# Design review: a helical minibinder on 2-deoxyglucose-6-phosphate phosphatase

The target is 2-deoxyglucose-6-phosphate phosphatase from *Brevibacterium*, an enzyme that removes phosphate from a sugar phosphate. The binder is a 90-residue helical minibinder.

Target sequence: MEFSGVLWDMDGTIVDTEPYWIEAEHRLTAEFGLPWSQEDGLKLVGNALTVSAQVFIDLGVPLEPLEIINRLTRDVIAQVQERVPFRPGVRELFAQLREAGIPSAMVTMSFRPLADAVVASLPEGTFDAVITGDEVQHGKPHPEPYEVGAKALGLRPQECIAIEDSLNGALSASSAGAHTLVVPCHVDIPEDPRWSIAQSLEGLSLAEFQRAAIARQSQ
Starting binder sequence: MRKFTLEDMKKFFKRFKKKYEKDGDDDKEDFYKLVRKEYKEFAKEEGLEELPDDFEFQFFLQFIRFMYRRSRNGDFDDDDAVDDFFEYRR

In silico complex, binder last:
């Protein structure tokens, strides 16, 4: 294989938790008799939870920002524990990588409890490392998260394929020097020489995955 | 005793950073040990309720370590770093 490890973004790449966040938001607002539509929930996508918490406070939720964040997060974790919202092809690709002896690391800016819930849902040893935001001085789009992820596997970024769904993530991974494959989830990502785009991981063999991510002639 | 807020987390962080600025060791378990030690004293002094369970305390530990590591950047802003910590929907 032309790569020795895989670096995985979590949200939007391994799992799609947005429906779970929207459901948690419905439950939160319903507790206080307040309206909350799916359109309202979709407007929060991409916002920091502190910003989202202020939206609920402005709507009339009588809680401190941290309590709102804790309630939503606990709800989402409980939903993930009941049923993990894997994106298509992810589990199948993990199984192929494990059979080939190719290590994976998770590289997420998210906090550890949610990442741990996703890790716990996969066979033991699926990830050799889990890098969260508290492991780095600079978050995405800075290259550091993917540099740390590759180092945790004992690899250089150039020996890795990174999988992302976001512009900031793609910039982070490509700047680190990883072969970057973008699989968009909720937002289209522009074509760029720094990364490849696949519409899905579903049905990809390892050879097809490699070709999708490292399809360039030597340059 | 009163509930622990995001502002209490920031106040604790500023106190913690000032006291341990020169420790330099980024070993996660040693760092968490220091945070646990200092939180017990801080909560008592501030009249805060104990952190209620393992989830909230793990969250707090990760937050403090995140803030500490980010505070080494030359243009650190604690409100920006707080927003960055909670930006996992990206």

## The site and the starting interface

The binder covered a patch with two characters. One part was greasy, built from the target's Leu49, Leu66, Ile69, Ile77 and Phe111, with Trp21 at the edge. The other was polar and charged: a loop from Gly133 to His138 that includes Asp134 and Glu135, with Arg112 close by.

Helix 3 of the binder crossed the middle. Its Phe55 and Phe59 sat on the greasy part, while Arg65, Arg69 and Arg70 reached the loop. Helix 1 lay near the target's Leu66, and helix 4 near Leu49 and Thr50. All structures and all changes in binding described here were computed by a prediction model; none were measured in a laboratory.

## Helix 1, beside the target's Leu66

The first variant carried the substitution Leu6Ile. In the starting design, which was the first current lead, Leu6 sat on helix 1 and only grazed the target's Thr50 and Leu66. The change was predicted to be harmless, with computed binding about level, and the lead stayed as it was. Ile6 settled more firmly against Leu66, although binder residues Asn73 and Arg89 each lost a contact elsewhere. Isoleucine is as greasy as leucine and the same size, which probably explains the small effect.

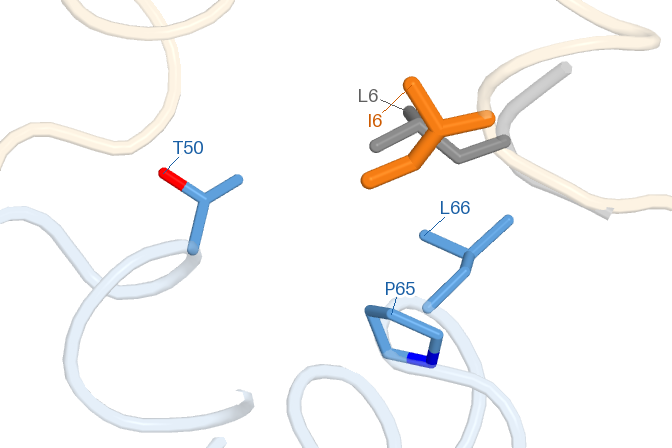
Leu6Ile in close-up, with the old binder side chain in gray, the new one in orange, and the target's Thr50, Pro65 and Leu66 in blue. The close-ups each come from a single predicted structure, whose polar contacts are dashed; the discussion ignores those that don't recur across predictions.

The next variant placed a much larger side chain at the same position, Leu6Trp, again replacing a leucine that made only light contact. Computed binding went down sharply, and the lead was kept. Trp6 pressed against the target's Pro65 and Leu66, while Thr5 lost its contact with Glu64 and Arg70 came away from Gln137 and His138. The indole was probably too bulky for this spot.

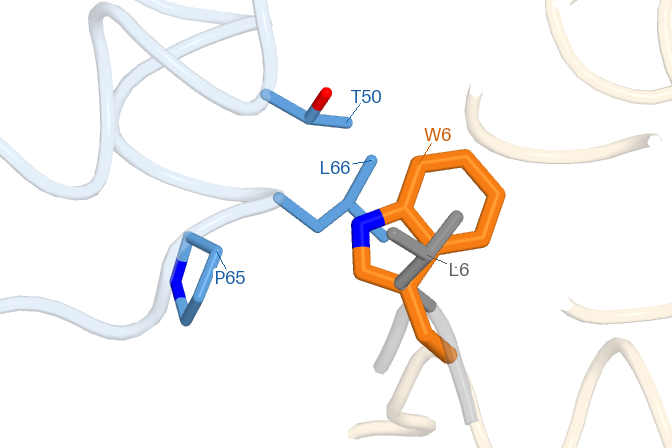
Leu6Trp on the binder, shown with the target's Thr50, Pro65 and Leu66.

Leu6Phe tested an aromatic ring of intermediate size against the same lead. It underperformed in silico, though by less than tryptophan had, and was not carried forward. Phe6 touched Pro65, Leu66 and Ile69 on the target, more than leucine ever did. Extra contact did not pay here, and bulk again seems the likeliest reason.

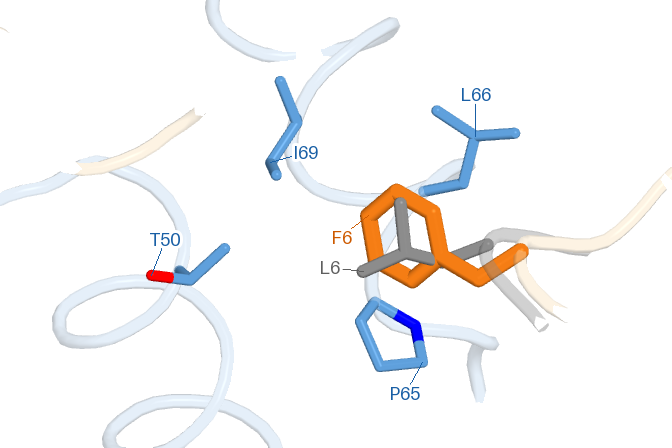
Leu6Phe on the binder, shown with the target's Thr50, Pro65, Leu66 and Ile69.

## The far end of helix 3, at the target's 133–138 loop

Arg70His changed a helix 3 residue whose side chain hydrogen-bonded to the backbone of the target's Gln137 and lay against Gln137 and His138. The predicted effect was close to nil, so the lead did not change. His70 hydrogen-bonded to the backbone of both Val136 and Gln137 and kept its two neighbors, while the binder's Tyr32 lost its hydrogen bond to Asp134. Histidine is also polar and able to hydrogen-bond, which may be why it could stand in for arginine.

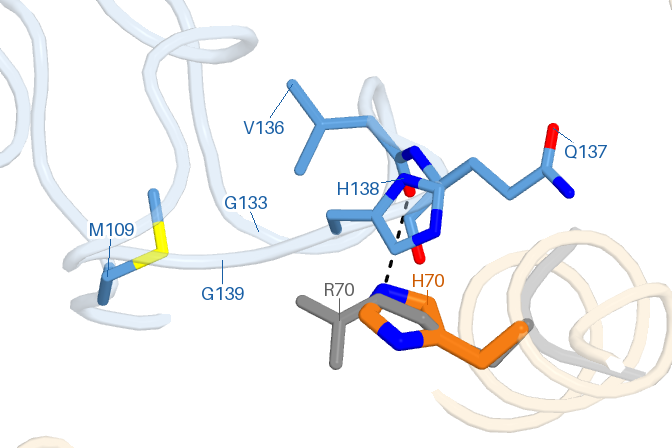
Arg70His on the binder, shown with the target's Met109, Gly133, Val136, Gln137, His138 and Gly139.

## Helix 4, over the target's Leu49 and Thr50

Phe86Gly removed a whole side chain from helix 4. Phe86 had covered the target's Leu49, Thr50 and Ile69, and its backbone had hydrogen-bonded with that of Leu49. The substitution was predicted to be very harmful, and the lead was retained. Gly86 did little more than brush Ala48, and two contacts from helix 3 to the loop also went, Arg65 with Asp134 and Arg69 with Glu135. The loss of a large greasy surface is the probable cause.

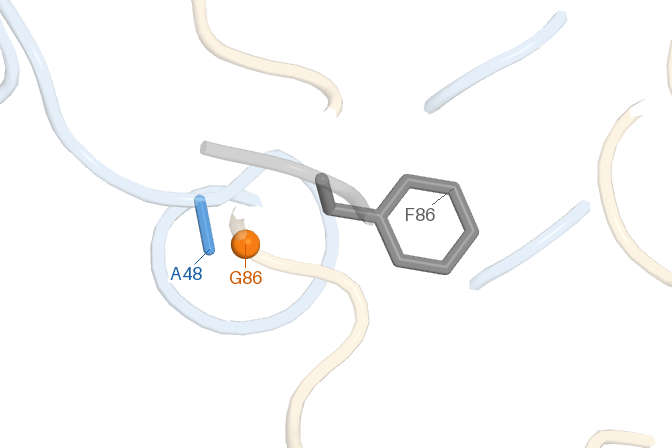
Phe86Gly, with the old binder laid onto the new pose, shown with the target's Ala48.

Asp83Asn lay on the same helix, where Asp83 had hydrogen-bonded to the target's Thr50. This variant outperformed the lead in silico and became the current lead. Asn83 touched Ala48 and Thr50 only lightly, without the earlier hydrogen bond, while Phe59 gained Thr73 and Phe86 gained Leu66. The substitution removes a negative charge, but no charged target residue was in contact here, so the contacts do not account for the gain.

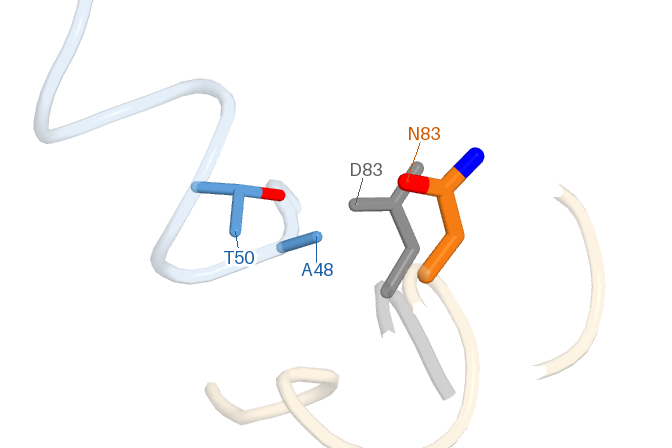
Asp83Asn on the binder, shown with the target's Ala48 and Thr50.

## The middle of helix 3, between the target's Arg112 and Glu135

Gln62Glu was made on the lead that now carried Asn83. Gln62, in the middle of helix 3, rested on the target's Arg112 and Pro113. Computed binding barely moved, and the lead was left unchanged. Glu62 hydrogen-bonded to the backbone of Arg112 and touched both Arg112 and Asp134. Attraction to the positive Arg112 may have been offset by repulsion from the negative Asp134.

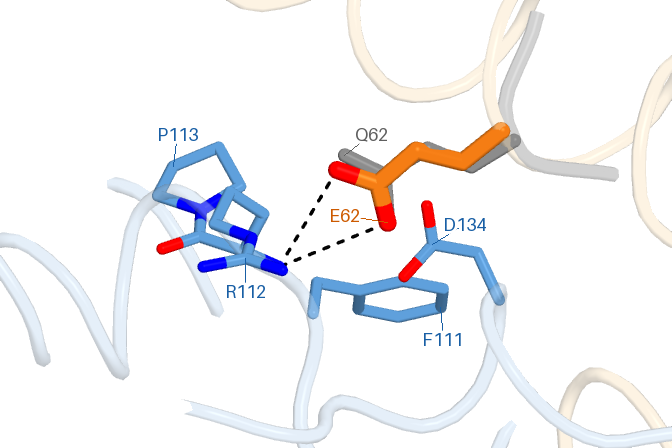
Gln62Glu on the lead with Asn83, shown with the target's Phe111, Arg112, Pro113 and Asp134.

Arg69Leu replaced a charged helix 3 residue that hydrogen-bonded to the backbone of the target's Glu135. The change was predicted to boost binding, and the variant took over as the current lead. Leu69 lay against Glu135 and Val136. Arg70 gained a hydrogen bond to the backbone of Gly133, while contacts from Lys3, Phe4 and Phe86 to the Glu67 and Leu66 region were lost. A greasy side chain next to Val136 may suit this spot better than a charged one.

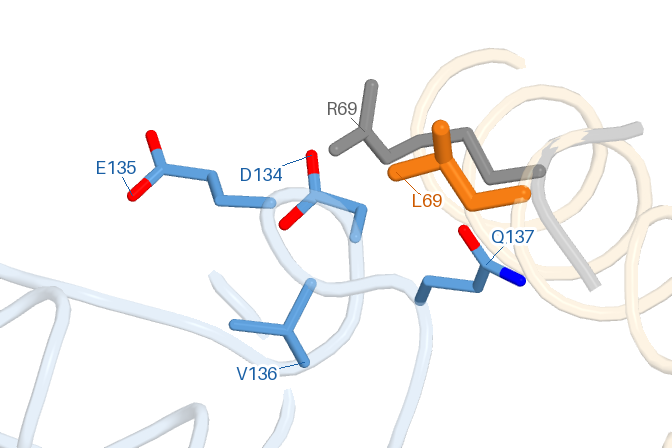
Arg69Leu on the binder, shown with the target's Asp134, Glu135, Val136 and Gln137.

Gln62Glu was then tried again, this time with Leu69 in place. In this lead Gln62 touched the target's Phe111, Arg112 and Asp134, with hydrogen bonds to Asp134 and to the backbone of Arg112. The predicted effect was now positive, and the variant became the current lead. Glu62 kept the same three neighbors and the bond to Arg112's backbone, but it gave up the one to Asp134 and put like charges close together. Elsewhere, Lys3 paired with Glu67 and Phe4 returned to Leu66. The contacts at position 62 do not explain the gain. The same substitution had been neutral beside Arg69, so its value seems to depend on its surroundings.

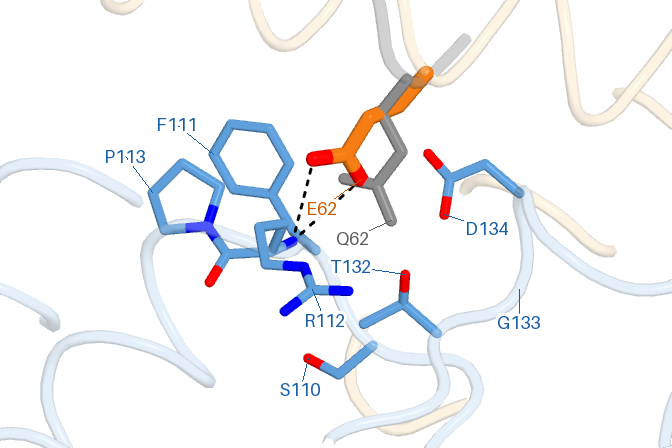
Gln62Glu on the lead with Asn83 and Leu69, shown with the target's Ser110, Phe111, Arg112, Pro113, Thr132, Gly133 and Asp134.

## Helix 4 and the tail that follows it

Phe86Tyr returned to the helix 4 residue that covered the target's Leu49, Thr50, Leu66 and Ile69. It was predicted to diminish binding, and the lead was kept. Tyr86 held its backbone hydrogen bond with Leu49 and most of its neighbors, but exchanged Leu66 for Phe111. The added hydroxyl had no hydrogen-bonding partner on the target, a likely cost in such a greasy setting.

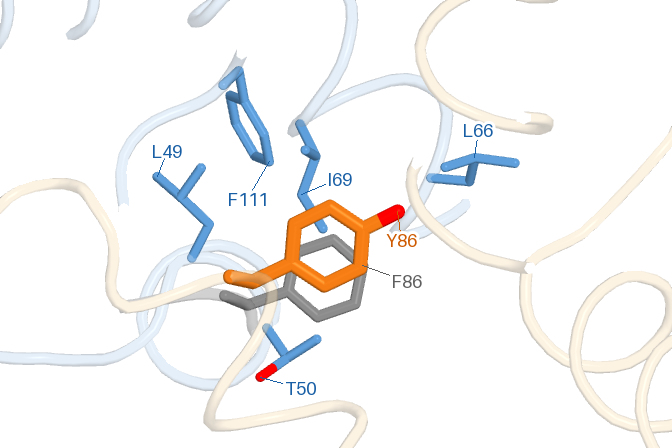
Phe86Tyr on the binder, shown with the target's Leu49, Thr50, Leu66, Ile69 and Phe111.

Asn73Glu changed a loop residue just beyond helix 3. Asn73 had hydrogen-bonded to Gln137, through both side chain and backbone, and to His138. Computed binding fell steeply, and the substitution was dropped. Glu73 held on to His138 but lost every contact with Gln137. A longer, charged side chain appears to be a poor replacement for the compact, neutral amide of asparagine.

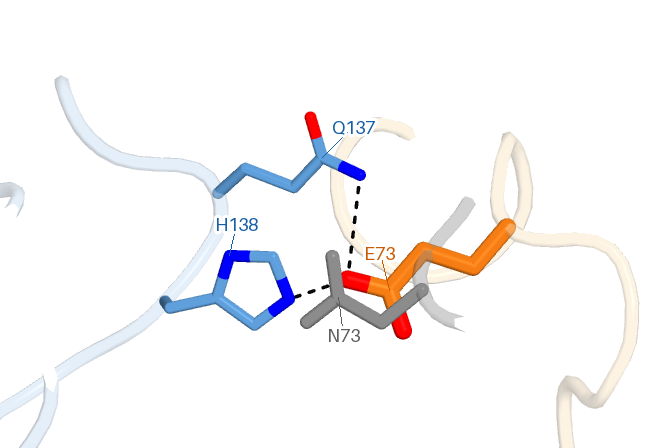
Asn73Glu on the binder, shown with the target's Gln137 and His138.

Tyr88Gly altered the tail after helix 4, where Tyr88 rested on the target's Trp21 and Leu49. The predicted effect was negative, and the lead stood. Gly88 formed a backbone-to-backbone hydrogen bond with Ser110, but the aromatic contacts were gone. That bond probably did not make up for the lost ring.

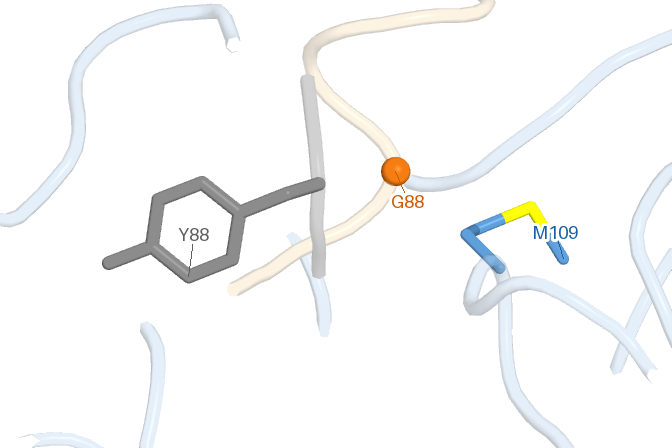
Tyr88Gly, with the old binder laid onto the new pose, shown with the target's Met109.

## Helix 3 and helix 1, around the target's Phe111 and Leu66

Gln58Ser shortened a helix 3 residue that lay against the target's Phe111 and Pro113. The variant underperformed the lead in silico and was set aside. Ser58 only just reached Pro113, and Phe4, Thr5 and Phe55 each lost a contact as well. Serine is probably too short to cover this surface.

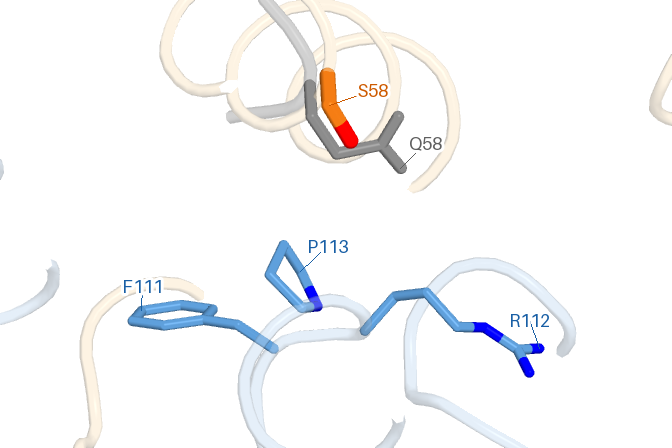
Gln58Ser on the binder, shown with the target's Phe111, Arg112 and Pro113.

Leu69Val trimmed the leucine that touched the target's Glu135 and Val136. It was predicted to be strongly harmful, so Leu69 stayed. Val69 met Val136 and Gln137 but no longer Glu135, and Arg65 lost its hydrogen bond to the backbone of Asp134. Since valine is just as nonpolar in kind, its smaller size is the likelier problem.

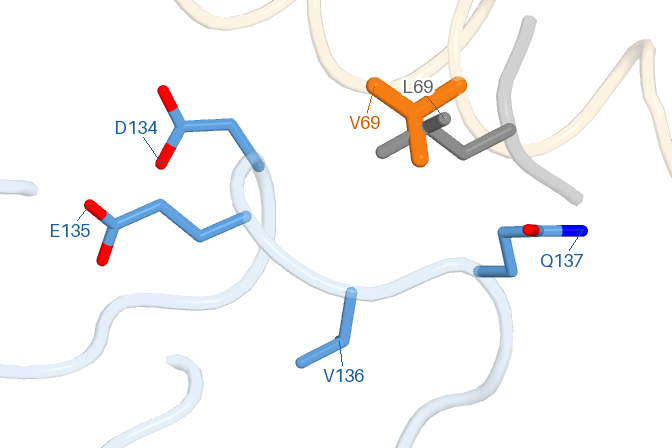
Leu69Val on the binder, shown with the target's Asp134, Glu135, Val136 and Gln137.

Glu62Asp kept the negative charge but shortened the side chain that had touched Phe111, Arg112 and Asp134. Computed binding went down, and the lead was unchanged. Asp62 remained near the like-charged Asp134 but lost Phe111 and Arg112, including the hydrogen bond to Arg112's backbone. Reach, rather than charge alone, seems to matter here.

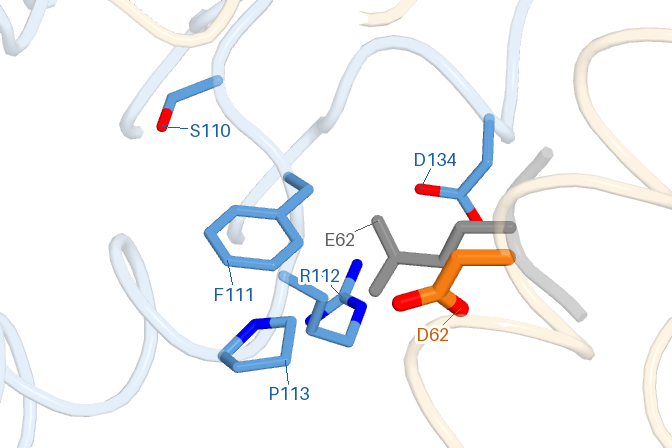
Glu62Asp on the binder, shown with the target's Ser110, Phe111, Arg112, Pro113 and Asp134.

Met9Val changed the helix 1 residue that rested on the target's Leu66. The substitution was predicted to be highly detrimental, and the lead held. Val9 hardly met Leu66, and although Leu6 moved onto that residue, Gln58 and Tyr88 lost contacts elsewhere. Valine is probably too short to replace methionine's long, greasy side chain.

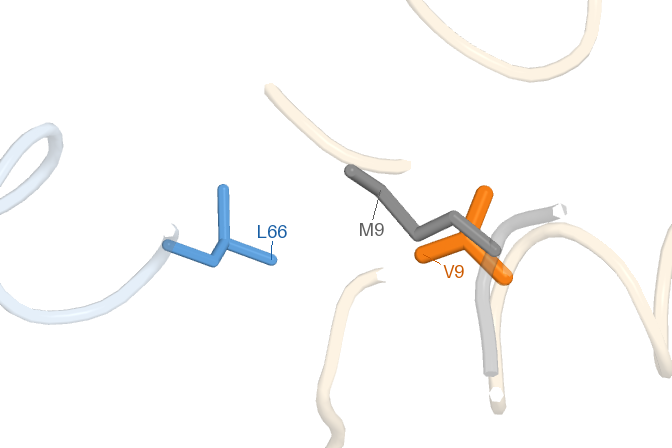
Met9Val on the binder, shown with the target's Leu66.

## The final design

The best design overall was the lead carrying Asp83Asn, Arg69Leu and Gln62Glu. Its computed binding was far better than that of the start.

Final binder sequence: MRKFTLEDMKKFFKRFKKKYEKDGDDDKEDFYKLVRKEYKEFAKEEGLEELPDDFEFQFFLEFIRFMYLRSRNGDFDDDDAVNDFFEYRR

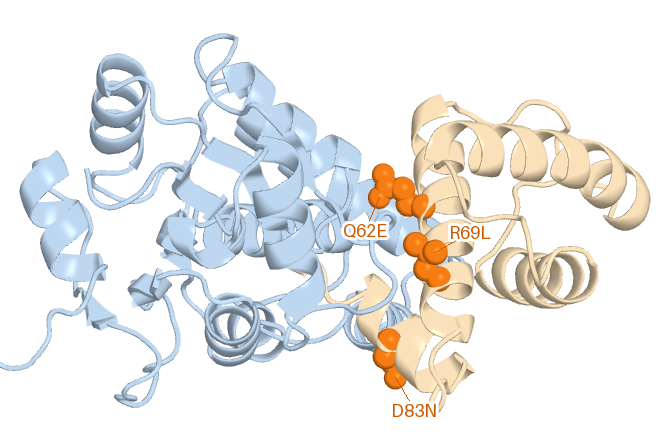
The whole final complex, with the target in pale blue, the binder in pale orange, and the side chains that differ from the start as orange spheres.

## What this target wants from a binder

The predictions favor large, purely greasy side chains over the target's Leu49, Leu66 and Ile69. Phenylalanine at position 86 was better than tyrosine or glycine, and methionine at position 9 was better than valine. Position 6, by contrast, accepted leucine or isoleucine but not the larger aromatics. Tyrosine at position 88 was worth keeping against Trp21 and Leu49.

On helix 3, leucine at position 69 was favored over both arginine and the shorter valine. Glutamine at position 58 was preferred to serine beside Phe111 and Pro113. Glutamate at position 62 was favored over aspartate, but its advantage over glutamine appeared only once Leu69 was present.

At the 133–138 loop, the predictions support a neutral asparagine at position 73 to bond with Gln137, while position 70 took arginine or histidine equally well. Asparagine at position 83 was favored over aspartate for reasons the contacts leave open.

The main things to avoid are shortening side chains that already cover the target, adding bulk at position 6, and judging a change by its number of contacts alone. Phe55 against the greasy patch and Asp53 paired with Arg74 look important in the model, but neither was varied, so their value remains untested.